# Substitutions in a minibinder against a Sphingomonas YozE family protein

The target is a YozE family protein from Sphingomonas.

Target sequence: MYPSAPAIAQPVTDSLPTFYAEEPAIHRQPFGGWLVKQVTHRSEWIANLAKAAKADPGFPKAGDPEEVRKYLSGRGADGDVFEAIDDAEREWERL

Starting binder sequence: QSLDDVERELMKKGEKYLKKLKKKKSRRRFRYILKKLKPLIEAAKEGYSLEQIEKVYEKELKRLRYLFPNDPKAYEVMKELYELFFNFLENN

Structure prediction before any mutation:
Amino acid sequence: MYPSAPAIAQPVTDSLPTFYAEEPAIHRQPFGGWLVKQVTHRSEWIANLAKAAKADPGFPKAGDPEEVRKYLSGRGADGDVFEAIDDAEREWERL
Amino acid sequence: QSLDDVERELMKKGEKYLKKLKKKKSRRRFRYILKKLKPLIEAAKEGYSLEQIEKVYEKELKRLRYLFPNDPKAYEVMKELYELFFNFLENN
């Protein structure tokens, strides 16, 4: 089972709407492949998600963020996992 | 009716239903997506265009389909909250 983050999401330093920062990452590594490498990430819930994903042979390493969300939903992820994915996606998009 | 009044009404309806959800996974997923509605409403208050808001709205609405595959009532309640918000924007 995928790990849950602590009950309270991390505070956002800037309360900017997320929708205007959405650009395709066409010439970047796939989100899923990037995520499985984040096993030592300073955010505990991203690191734990990365460890679980690395250990999962079915994890979509070529997937974009929505493909990862859909996969994890089918694997029973709760809401804290989706918050971790949202945080990870924001970081991945800035690369 | 103002965006602050709409936000208060939508969050009240969402939290009321959230209290009725007994399955932990459904409740945590519902809470996750209910929280996503807040930044969307804030974008409207800050003057983002209807087109910009619609893009995020449609992505989040699609997400509902896989969050509640075995809880059609939770799906319908959350979908109604998103539609009430967006319909308000279209008409005001």
């Amino acid at each position: 089972m995928y790990p849950s983050a602590p009950a309270i999401a991390q505070p956002v330093t800037d309360s900017l709407p997320t929708f205007y920062a959405e650009e395709p990452a066409i010439h970047r590594q796939p989100f899923g492949g990037w995520l499985v490498k984040q096993v030592t990430h300073r955010s505990e819930w991203i690191a734990n998600l990365a460890k679980a994903a690395k250990a999962d042979p079915g994890f979509p390493k070529a997937g974009d963020p929505e493909e990862v969300r859909k996969y994890l939903s089918g694997r029973g992820a709760d809401g804290d996992v989706f918050e971790a994915i949202d945080d990870a996606e924001r970081e991945w998009e800035r690369l | 009716q103002s965006l602050d009044d709409v936000e208060r009404e939508l969050m009240k309806k969402g939290e009321k239903y959230l209290k009725k959800l007994k399955k932990k996974k459904s409740r945590r997923r519902f809470r996750y997506i209910l929280k996503k509605l807040k930044p969307l409403i804030e974008a409207a208050k800050e003057g983002y265009s209807l087109e910009q808001i619609e893009k995020v709205y449609e992505k989040e609405l699609k997400r509902l389909r896989y969050l509640f595959p075995n809880d059609p009532k939770a799906y319908e309640v959350m979908k109604e909250l998103y539609e009430l918000f967006f319909n308000f924007l279209e008409n005001n």

All structures and binding effects described here are computational predictions, and none rests on experimental measurement.

## Lys25Arg + Arg28Lys + Lys35Arg

These substitutions lie in the binder's second helix. Lys25 rests against the target's loop residues Gly76 and Asp78, Arg28 touches target Asp78 and forms a salt bridge with Asp80, and Lys35 pairs with target Glu83. The mutant is a predicted gain for binding and becomes the best design so far.

Arg25 adds a hydrogen bond to the backbone of target Gly76, Lys28 bridges both aspartates, and Arg35 keeps its salt bridge while reaching target Val12. Each position stays positive, so the benefit probably comes from a better fit to this acidic surface, although no substitution can be credited individually.

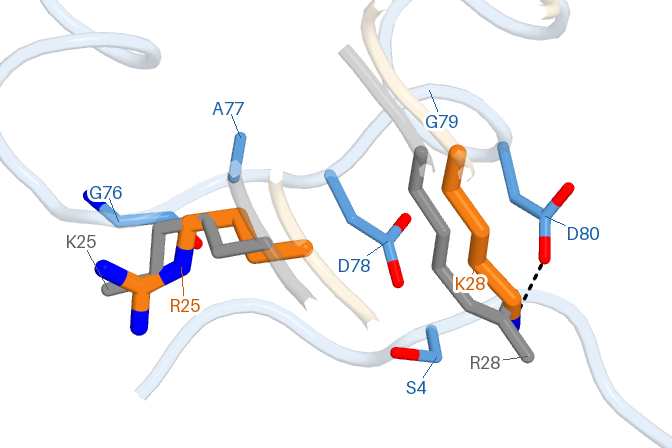
Arg28Lys and Lys25Arg near target Gly76, Asp78 and Asp80, with old side chains gray, new ones orange and target residues blue. These views use one predicted model apiece and draw its polar contacts as dashes; only those that persist from model to model count as bonds in the text.

## Lys28Leu + Arg35Ile + Ile53Pro

Binder Lys28 and Arg35 pair with target Asp78, Asp80 and Glu83, while Ile53, in the third helix, grazes target Phe19. If these substitutions are applied, predicted binding falls sharply. No reliable complex emerges. Aliphatic side chains cannot form salt bridges, and proline may also distort the helix.

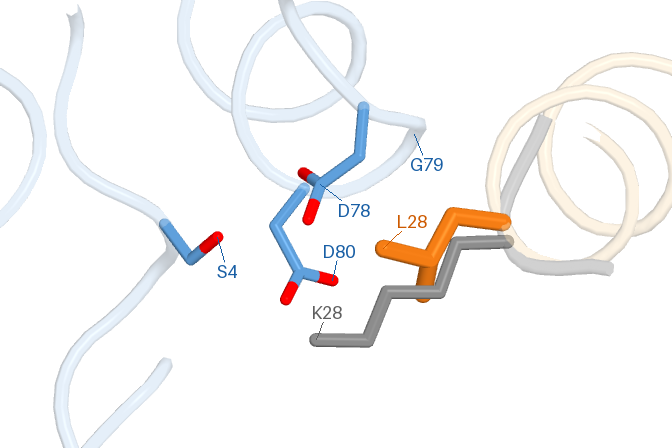
Lys28Leu, overlaid on the earlier pose, near target Asp78 and Asp80.

## Pro39Glu

Pro39, in the binder's second helix, lies against target Ser15 and Pro17. The Pro39Glu mutant is predicted to bind more tightly than the best design so far, and it is carried forward.

Glu39 touches only target Pro17, and binder Arg29, Arg35 and Gln52 lose their packing on target Phe82, Val12 and Phe19, respectively. The contacts therefore do not explain the gain. Removing a proline may allow a more regular helix.

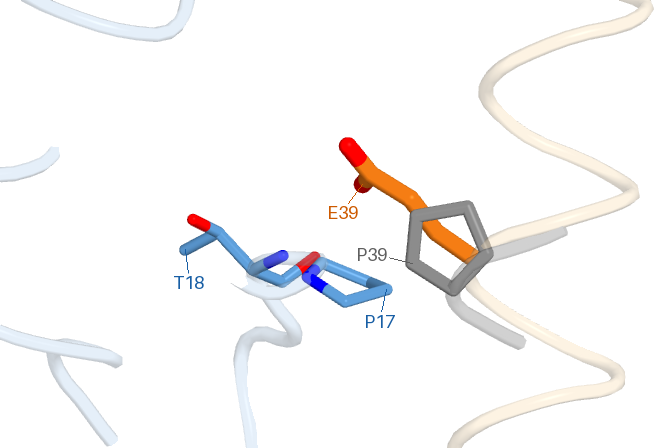
Pro39Glu near target Pro17 and Thr18, with the old binder overlaid on the new pose.

## Arg63Lys

Arg63, in the binder's third helix, forms a salt bridge with target Glu66 and lies against the like-charged Arg69. Arg63Lys is a predicted loss for binding.

Lys63 remains beside target Arg69 but loses the bridge. The binder shifts, bringing its Lys59 near target Arg69 and into a salt bridge with Glu89. Positive charge alone seems insufficient at position 63, where arginine's longer reach and broad guanidinium group may be needed.

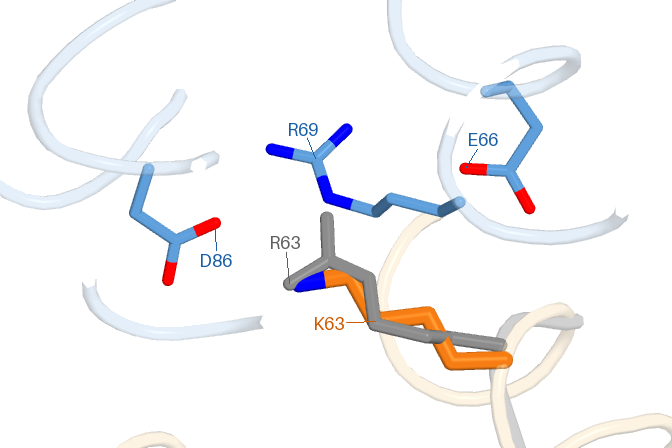
Arg63Lys near target Glu66 and Arg69, with the old binder overlaid on the new pose.

## Glu39Arg

Binder Glu39 touches target Pro17. With arginine in its place, predicted binding stays about flat, and glutamate is retained.

In a shifted pose, Arg39 packs against target Val12 and pairs with Asp14. Since opposite charges perform similarly, the earlier gain at this position more likely reflects the removal of proline than the addition of an acid.

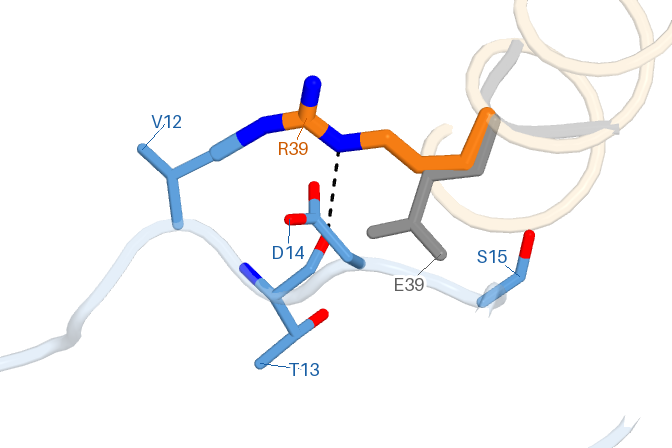
Glu39Arg near target Val12 and Asp14, with the old binder overlaid on the new pose.

## Tyr32Phe + Leu40Tyr + Leu67Trp

Binder Tyr32 lies across target Gly79, Phe82, Glu83 and Asp86, hydrogen bonding to the last. Binder Leu40 and Leu67 touch target Phe19 and Phe82, respectively. This mutant is expected to bind far less tightly than the best design so far.

Its position on the target is unresolved. Phenylalanine lacks the hydroxyl for the hydrogen bond, and the larger rings at 40 and 67 may crowd the interface.

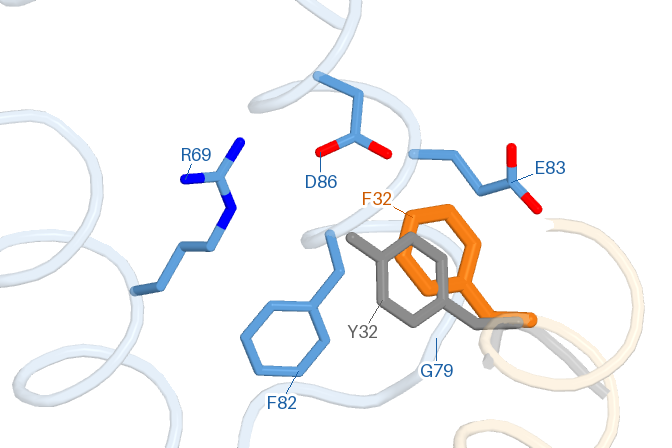
Tyr32Phe, overlaid on the earlier pose, near target Phe82, Glu83 and Asp86.

## Ala43Leu

Ala43, in the binder's second helix, sits against target Phe19. Ala43Leu is a large predicted loss for binding.

Leu43 finds no stable partner, and the binder moves. Its Arg29 and Tyr32 gain contacts, but the hydrogen bonds from Arg25 to target Gly76 and from Arg29 to target Ser73 disappear, as does the bridge from Lys28 to target Asp80. The bulky hydrophobic side chain may favor a placement that serves these distant contacts poorly.

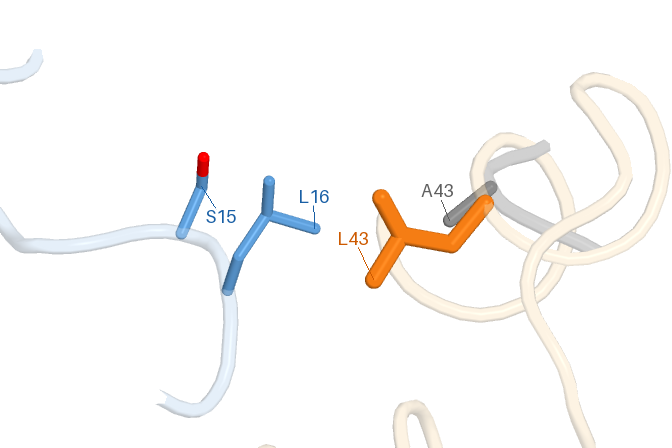
Ala43Leu near target Ser15 and Leu16, with the old binder overlaid on the new pose.

## Ala43Asp + Glu46Ser + Met78Ala

Binder Ala43 touches target Phe19, whereas Glu46 in the second helix and Met78 in the fourth have no consistent target contact. If all three are replaced, predicted binding goes up, and the mutant becomes the best design so far.

None of the new residues steadily touches the target. The pose shifts, and binder Arg29 exchanges packing on target Ser73 for packing on Phe82. The benefit is presumably indirect and cannot be assigned to one substitution. Because Asp43 also gives up target Phe19, losing that contact is unlikely to explain the Ala43Leu result by itself.

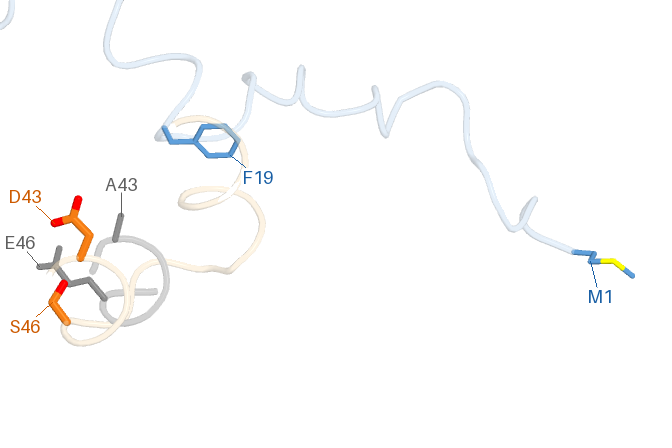
Ala43Asp and Glu46Ser, shown with target Met1 and Phe19.

## Arg29Phe + Lys36His + Arg63Ile

Binder Arg29 hydrogen bonds to target Ser73 and the Ala77 backbone, and packs against Asp78 and Phe82. Binder Lys36 and Arg63 pair with target Asp86 and Glu66, respectively. The mutant is predicted to bind far more weakly than the best design so far.

No dependable pose is found. Phenylalanine cannot supply arginine's hydrogen bonds, and neither isoleucine nor a largely neutral histidine is likely to preserve a salt bridge.

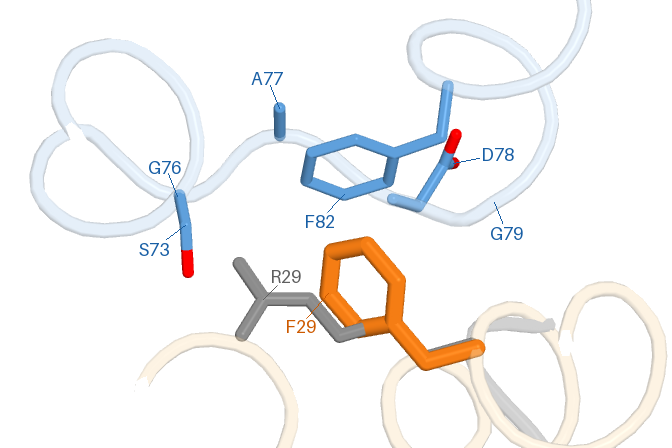
Arg29Phe, overlaid on the earlier pose, near target Ser73, Ala77 and Phe82.

## Arg25Ile + Arg35Lys + Lys59Arg

Binder Arg25 hydrogen bonds to the target's Gly76 backbone, Arg35 now bridges target Glu83 and Asp86, and Lys59 only brushes target Glu66. Together, the substitutions are a large predicted loss for binding.

Ile25 leaves the target loop, Lys35 pairs only with target Glu83, and Arg59 grazes target Tyr20 and Ala21. As the pose shifts, binder Arg29 also loses a hydrogen bond to target Ser73. The thinner polar network plausibly accounts for the decline.

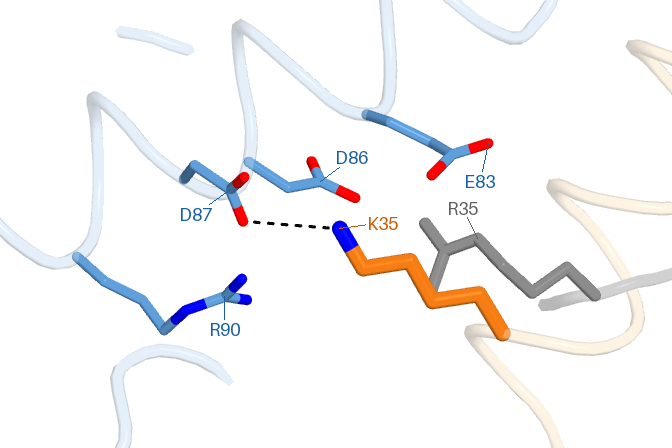
Arg35Lys near target Glu83 and Asp86.

## Lys28Val + Lys59Arg + Arg63Gly

Binder Lys28 pairs with target Asp78 and Asp80, while Arg63 pairs with target Glu66, which Lys59 lightly touches. If these substitutions are made, predicted binding drops steeply. The model cannot place the binder with confidence, probably because salt bridges are removed from both contacting helices. Glycine may also loosen the third helix.

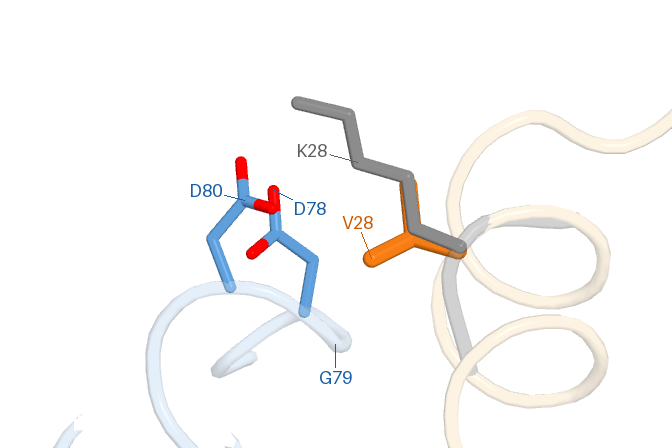
Lys28Val, overlaid on the earlier pose, near target Asp78 and Asp80.

## Arg25Tyr + Glu39Arg + Leu67Ile

Binder Arg25 holds the target loop at Gly76 and Asp78, Glu39 no longer has a steady partner, and Leu67 touches target Phe82. This mutant is expected to bind much less tightly than the best design so far.

Tyr25 retains only packing on target Gly76. Arg39 gains a bridge to target Glu83 and Ile67 still touches Phe82, but binder Arg35 and Tyr66 lose packing on target Glu83 and Ser73, respectively. As Glu39Arg was about neutral in an earlier design, suspicion falls on the lost hydrogen bond at 25 or the altered shape at 67.

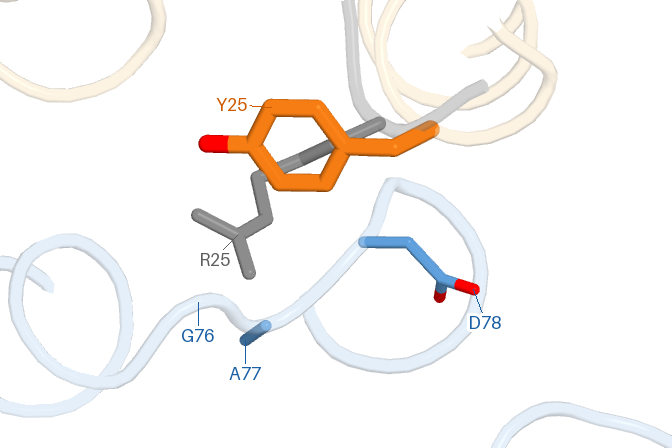
Arg25Tyr near target Gly76 and Asp78, with the old binder overlaid on the new pose.

## Arg35Lys + Lys36Arg + Glu51Lys

Binder Arg35 bridges target Glu83 and Asp86. Binder Lys36 also pairs with Asp86, close to target Arg90, while Glu51 makes no steady contact. The combination is a predicted loss for binding.

Lys35 keeps only target Glu83, Arg36 packs against target Phe19 while remaining near Arg90, and Lys51 stays clear. Binder Arg25 also loses its packing on target Asp78. Neither 35 nor 36 now pairs with target Asp86, which suggests that conserving charge does not conserve the necessary geometry.

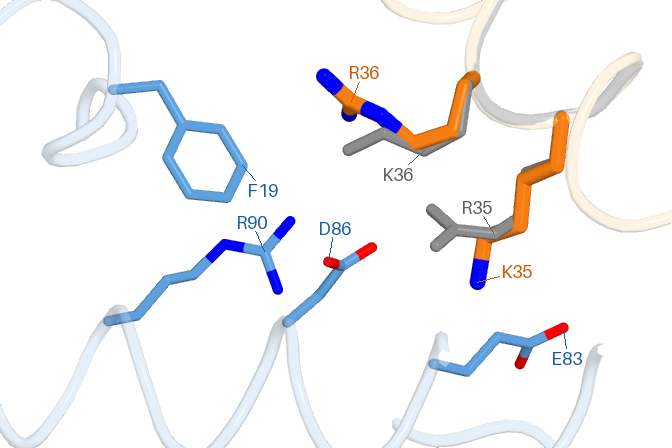
Lys36Arg and Arg35Lys near target Phe19, Glu83, Asp86 and Arg90, with the old binder overlaid on the new pose.

## Tyr32Met + Lys36Asn + Lys59His

Binder Tyr32 and Lys36 both engage target Asp86, and Lys59 brushes target Glu66. If all three are replaced, predicted binding declines greatly. No credible arrangement is obtained. Methionine lacks tyrosine's ring and hydroxyl, and asparagine is short and neutral, so target Asp86 probably loses both partners.

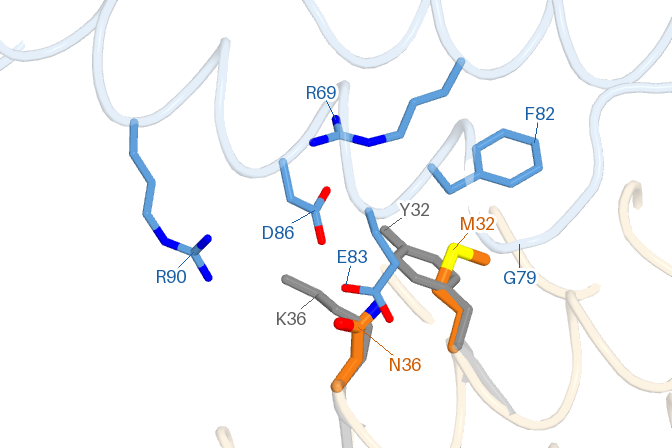
Tyr32Met and Lys36Asn, overlaid on the earlier pose, near target Phe82, Asp86 and Arg90.

## Arg63Ile

Binder Arg63 pairs with target Glu66 beside Arg69. The Ile63 mutant is predicted to bind far less tightly than the best design so far.

Isoleucine still packs against target Arg69, but the salt bridge is gone and the pose shifts. Binder Lys59 again pairs with target Glu89, while Arg29 loses a hydrogen bond to target Ser73 and its packing on Phe82. As with Arg63Lys, the bridge to target Glu66 appears to help position the binder, outweighing any repulsion from Arg69.

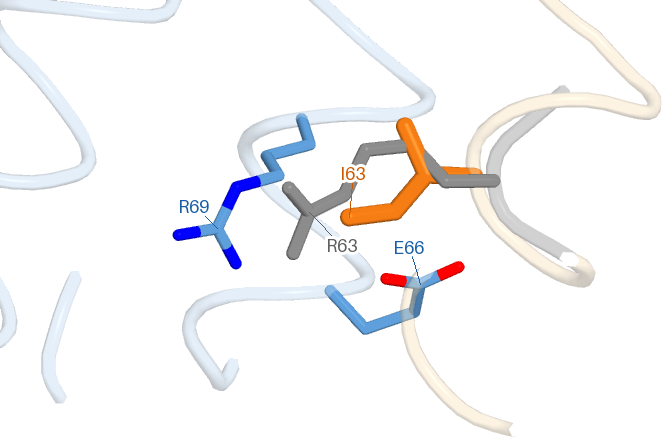
Arg63Ile near target Glu66 and Arg69, with the old binder overlaid on the new pose.

## Lys28Arg + Lys55Asn + Arg63Tyr

Binder Lys28 bridges target Asp78 and Asp80, Lys55 has no regular partner, and Arg63 bridges target Glu66. These substitutions are a large predicted loss for binding. The pose is left undetermined. Arginine at 28 was compatible with the starting complex, so the loss of charge at 63 is the likelier cause.

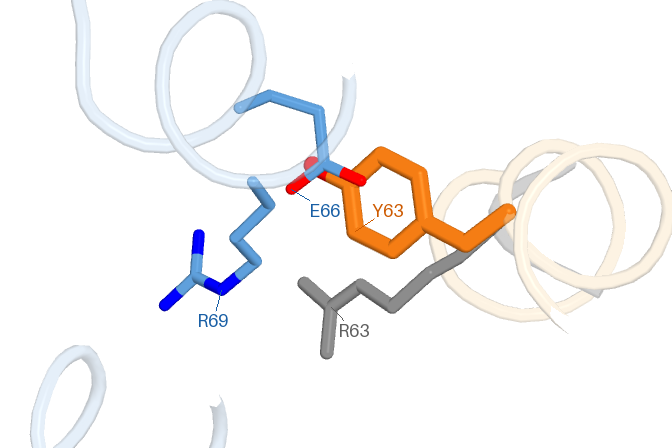
Arg63Tyr, overlaid on the earlier pose, near target Glu66 and Arg69.

## Arg25Met + Arg35Val + Tyr66Leu

Binder Arg25 engages target Gly76, and Arg35 engages target Glu83 and Asp86. Binder Tyr66, in the third helix, lies along target Glu66, Arg69, Lys70 and Ser73, with hydrogen bonds to Glu66 and Ser73. If these substitutions are applied, predicted binding falls heavily. No trustworthy complex results, probably because nonpolar side chains remove polar interactions at three separate sites.

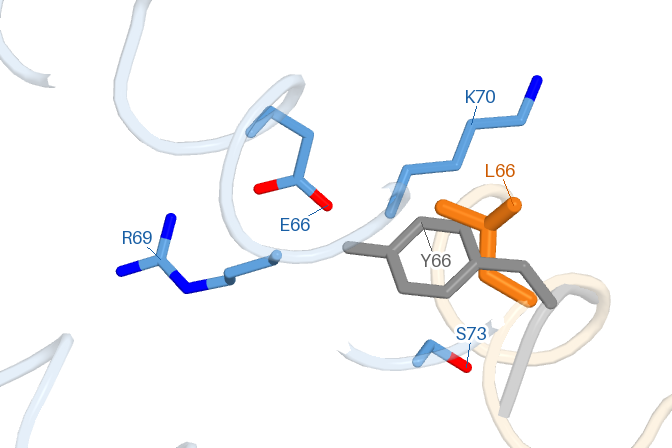
Tyr66Leu, overlaid on the earlier pose, near target Glu66, Arg69, Lys70 and Ser73.

## Tyr66Gln

Binder Tyr66 covers the target helix from Glu66 to Ser73. The Gln66 mutant is expected to bind far more weakly than the best design so far.

Glutamine only skims target Lys70 and Ser73. The binder shifts, and although its Lys59 gains a bridge to target Glu66, its Arg29 loses a hydrogen bond to target Ser73 and packing on Phe82. Polarity alone seems unable to replace a broad ring that both packs and hydrogen bonds.

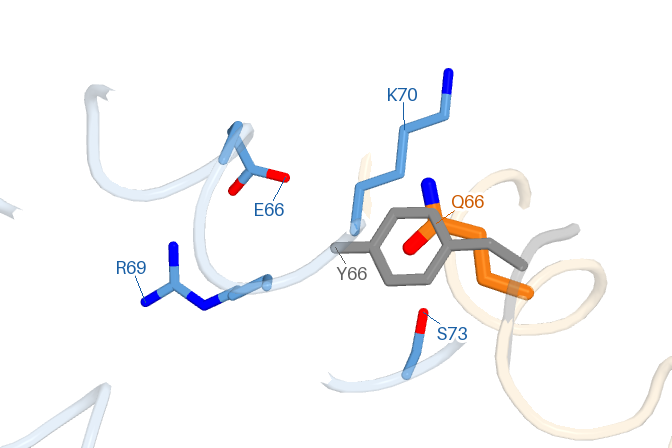
Tyr66Gln near target Glu66, Arg69, Lys70 and Ser73.

## Tyr32Leu + Arg35Tyr + Arg63Glu

Binder Tyr32 and Arg35 engage target Glu83 and Asp86, while Arg63 pairs with target Glu66. The combination is a large predicted loss for binding. The binder has no well-defined placement. Leucine removes a hydrogen bond, tyrosine removes a positive charge, and glutamate probably turns attraction to target Glu66 into repulsion.

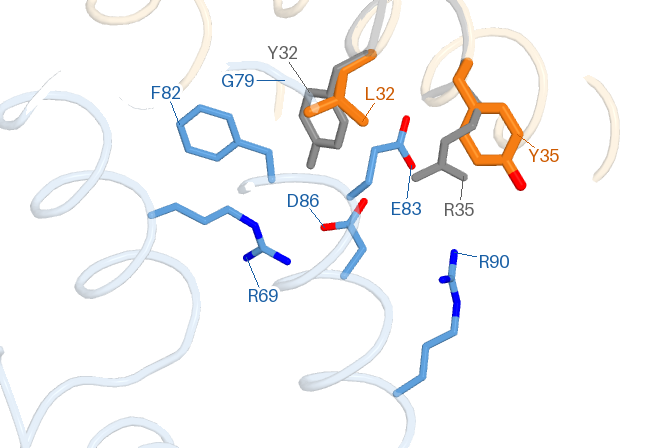
Tyr32Leu and Arg35Tyr, overlaid on the earlier pose, near target Phe82, Glu83 and Asp86.

## The resulting design and the target's preferences

The best design overall carries Lys25Arg + Arg28Lys + Lys35Arg + Pro39Glu + Ala43Asp + Glu46Ser + Met78Ala. It is predicted to bind far better than the starting binder, with a confidently modelled interface.

Final binder sequence: QSLDDVERELMKKGEKYLKKLKKKRSRKRFRYILRKLKELIEDAKSGYSLEQIEKVYEKELKRLRYLFPNDPKAYEVAKELYELFFNFLENN

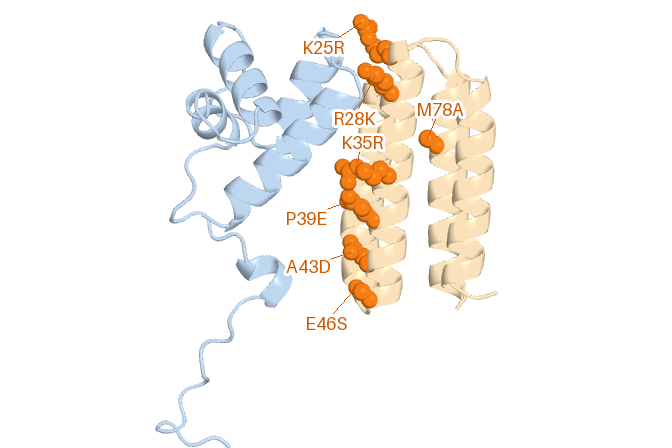
The final complex, with the target pale blue, the binder pale orange and side chains that differ from the start as orange spheres.

The predictions favor a second helix that presents long, basic side chains to the target's loop and acidic helix. Binder Arg25 and Arg29 donate hydrogen bonds to the target around Ser73, Gly76 and Ala77, Lys28 pairs with target Asp78 and Asp80, and Arg35 and Lys36 serve target Glu83 and Asp86. Binder Tyr32 adds a ring against target Phe82 and a hydroxyl for Asp86. These preferences rest on combined substitutions, so their individual weights are uncertain.

The clearest evidence concerns the third helix, where single substitutions favor arginine at binder position 63, paired with target Glu66, and tyrosine at binder position 66, lying along target Arg69, Lys70 and Ser73. Binder Leu67 and Gln52 add packing on target Phe82 and Phe19, respectively.

At the binder's periphery, the predictions accept either charge at 39, prefer glutamate to proline there, and disfavor leucine at 43. Across the main interface, they argue against replacing the basic residues with hydrophobic ones, giving up either tyrosine, or treating lysine and arginine as interchangeable.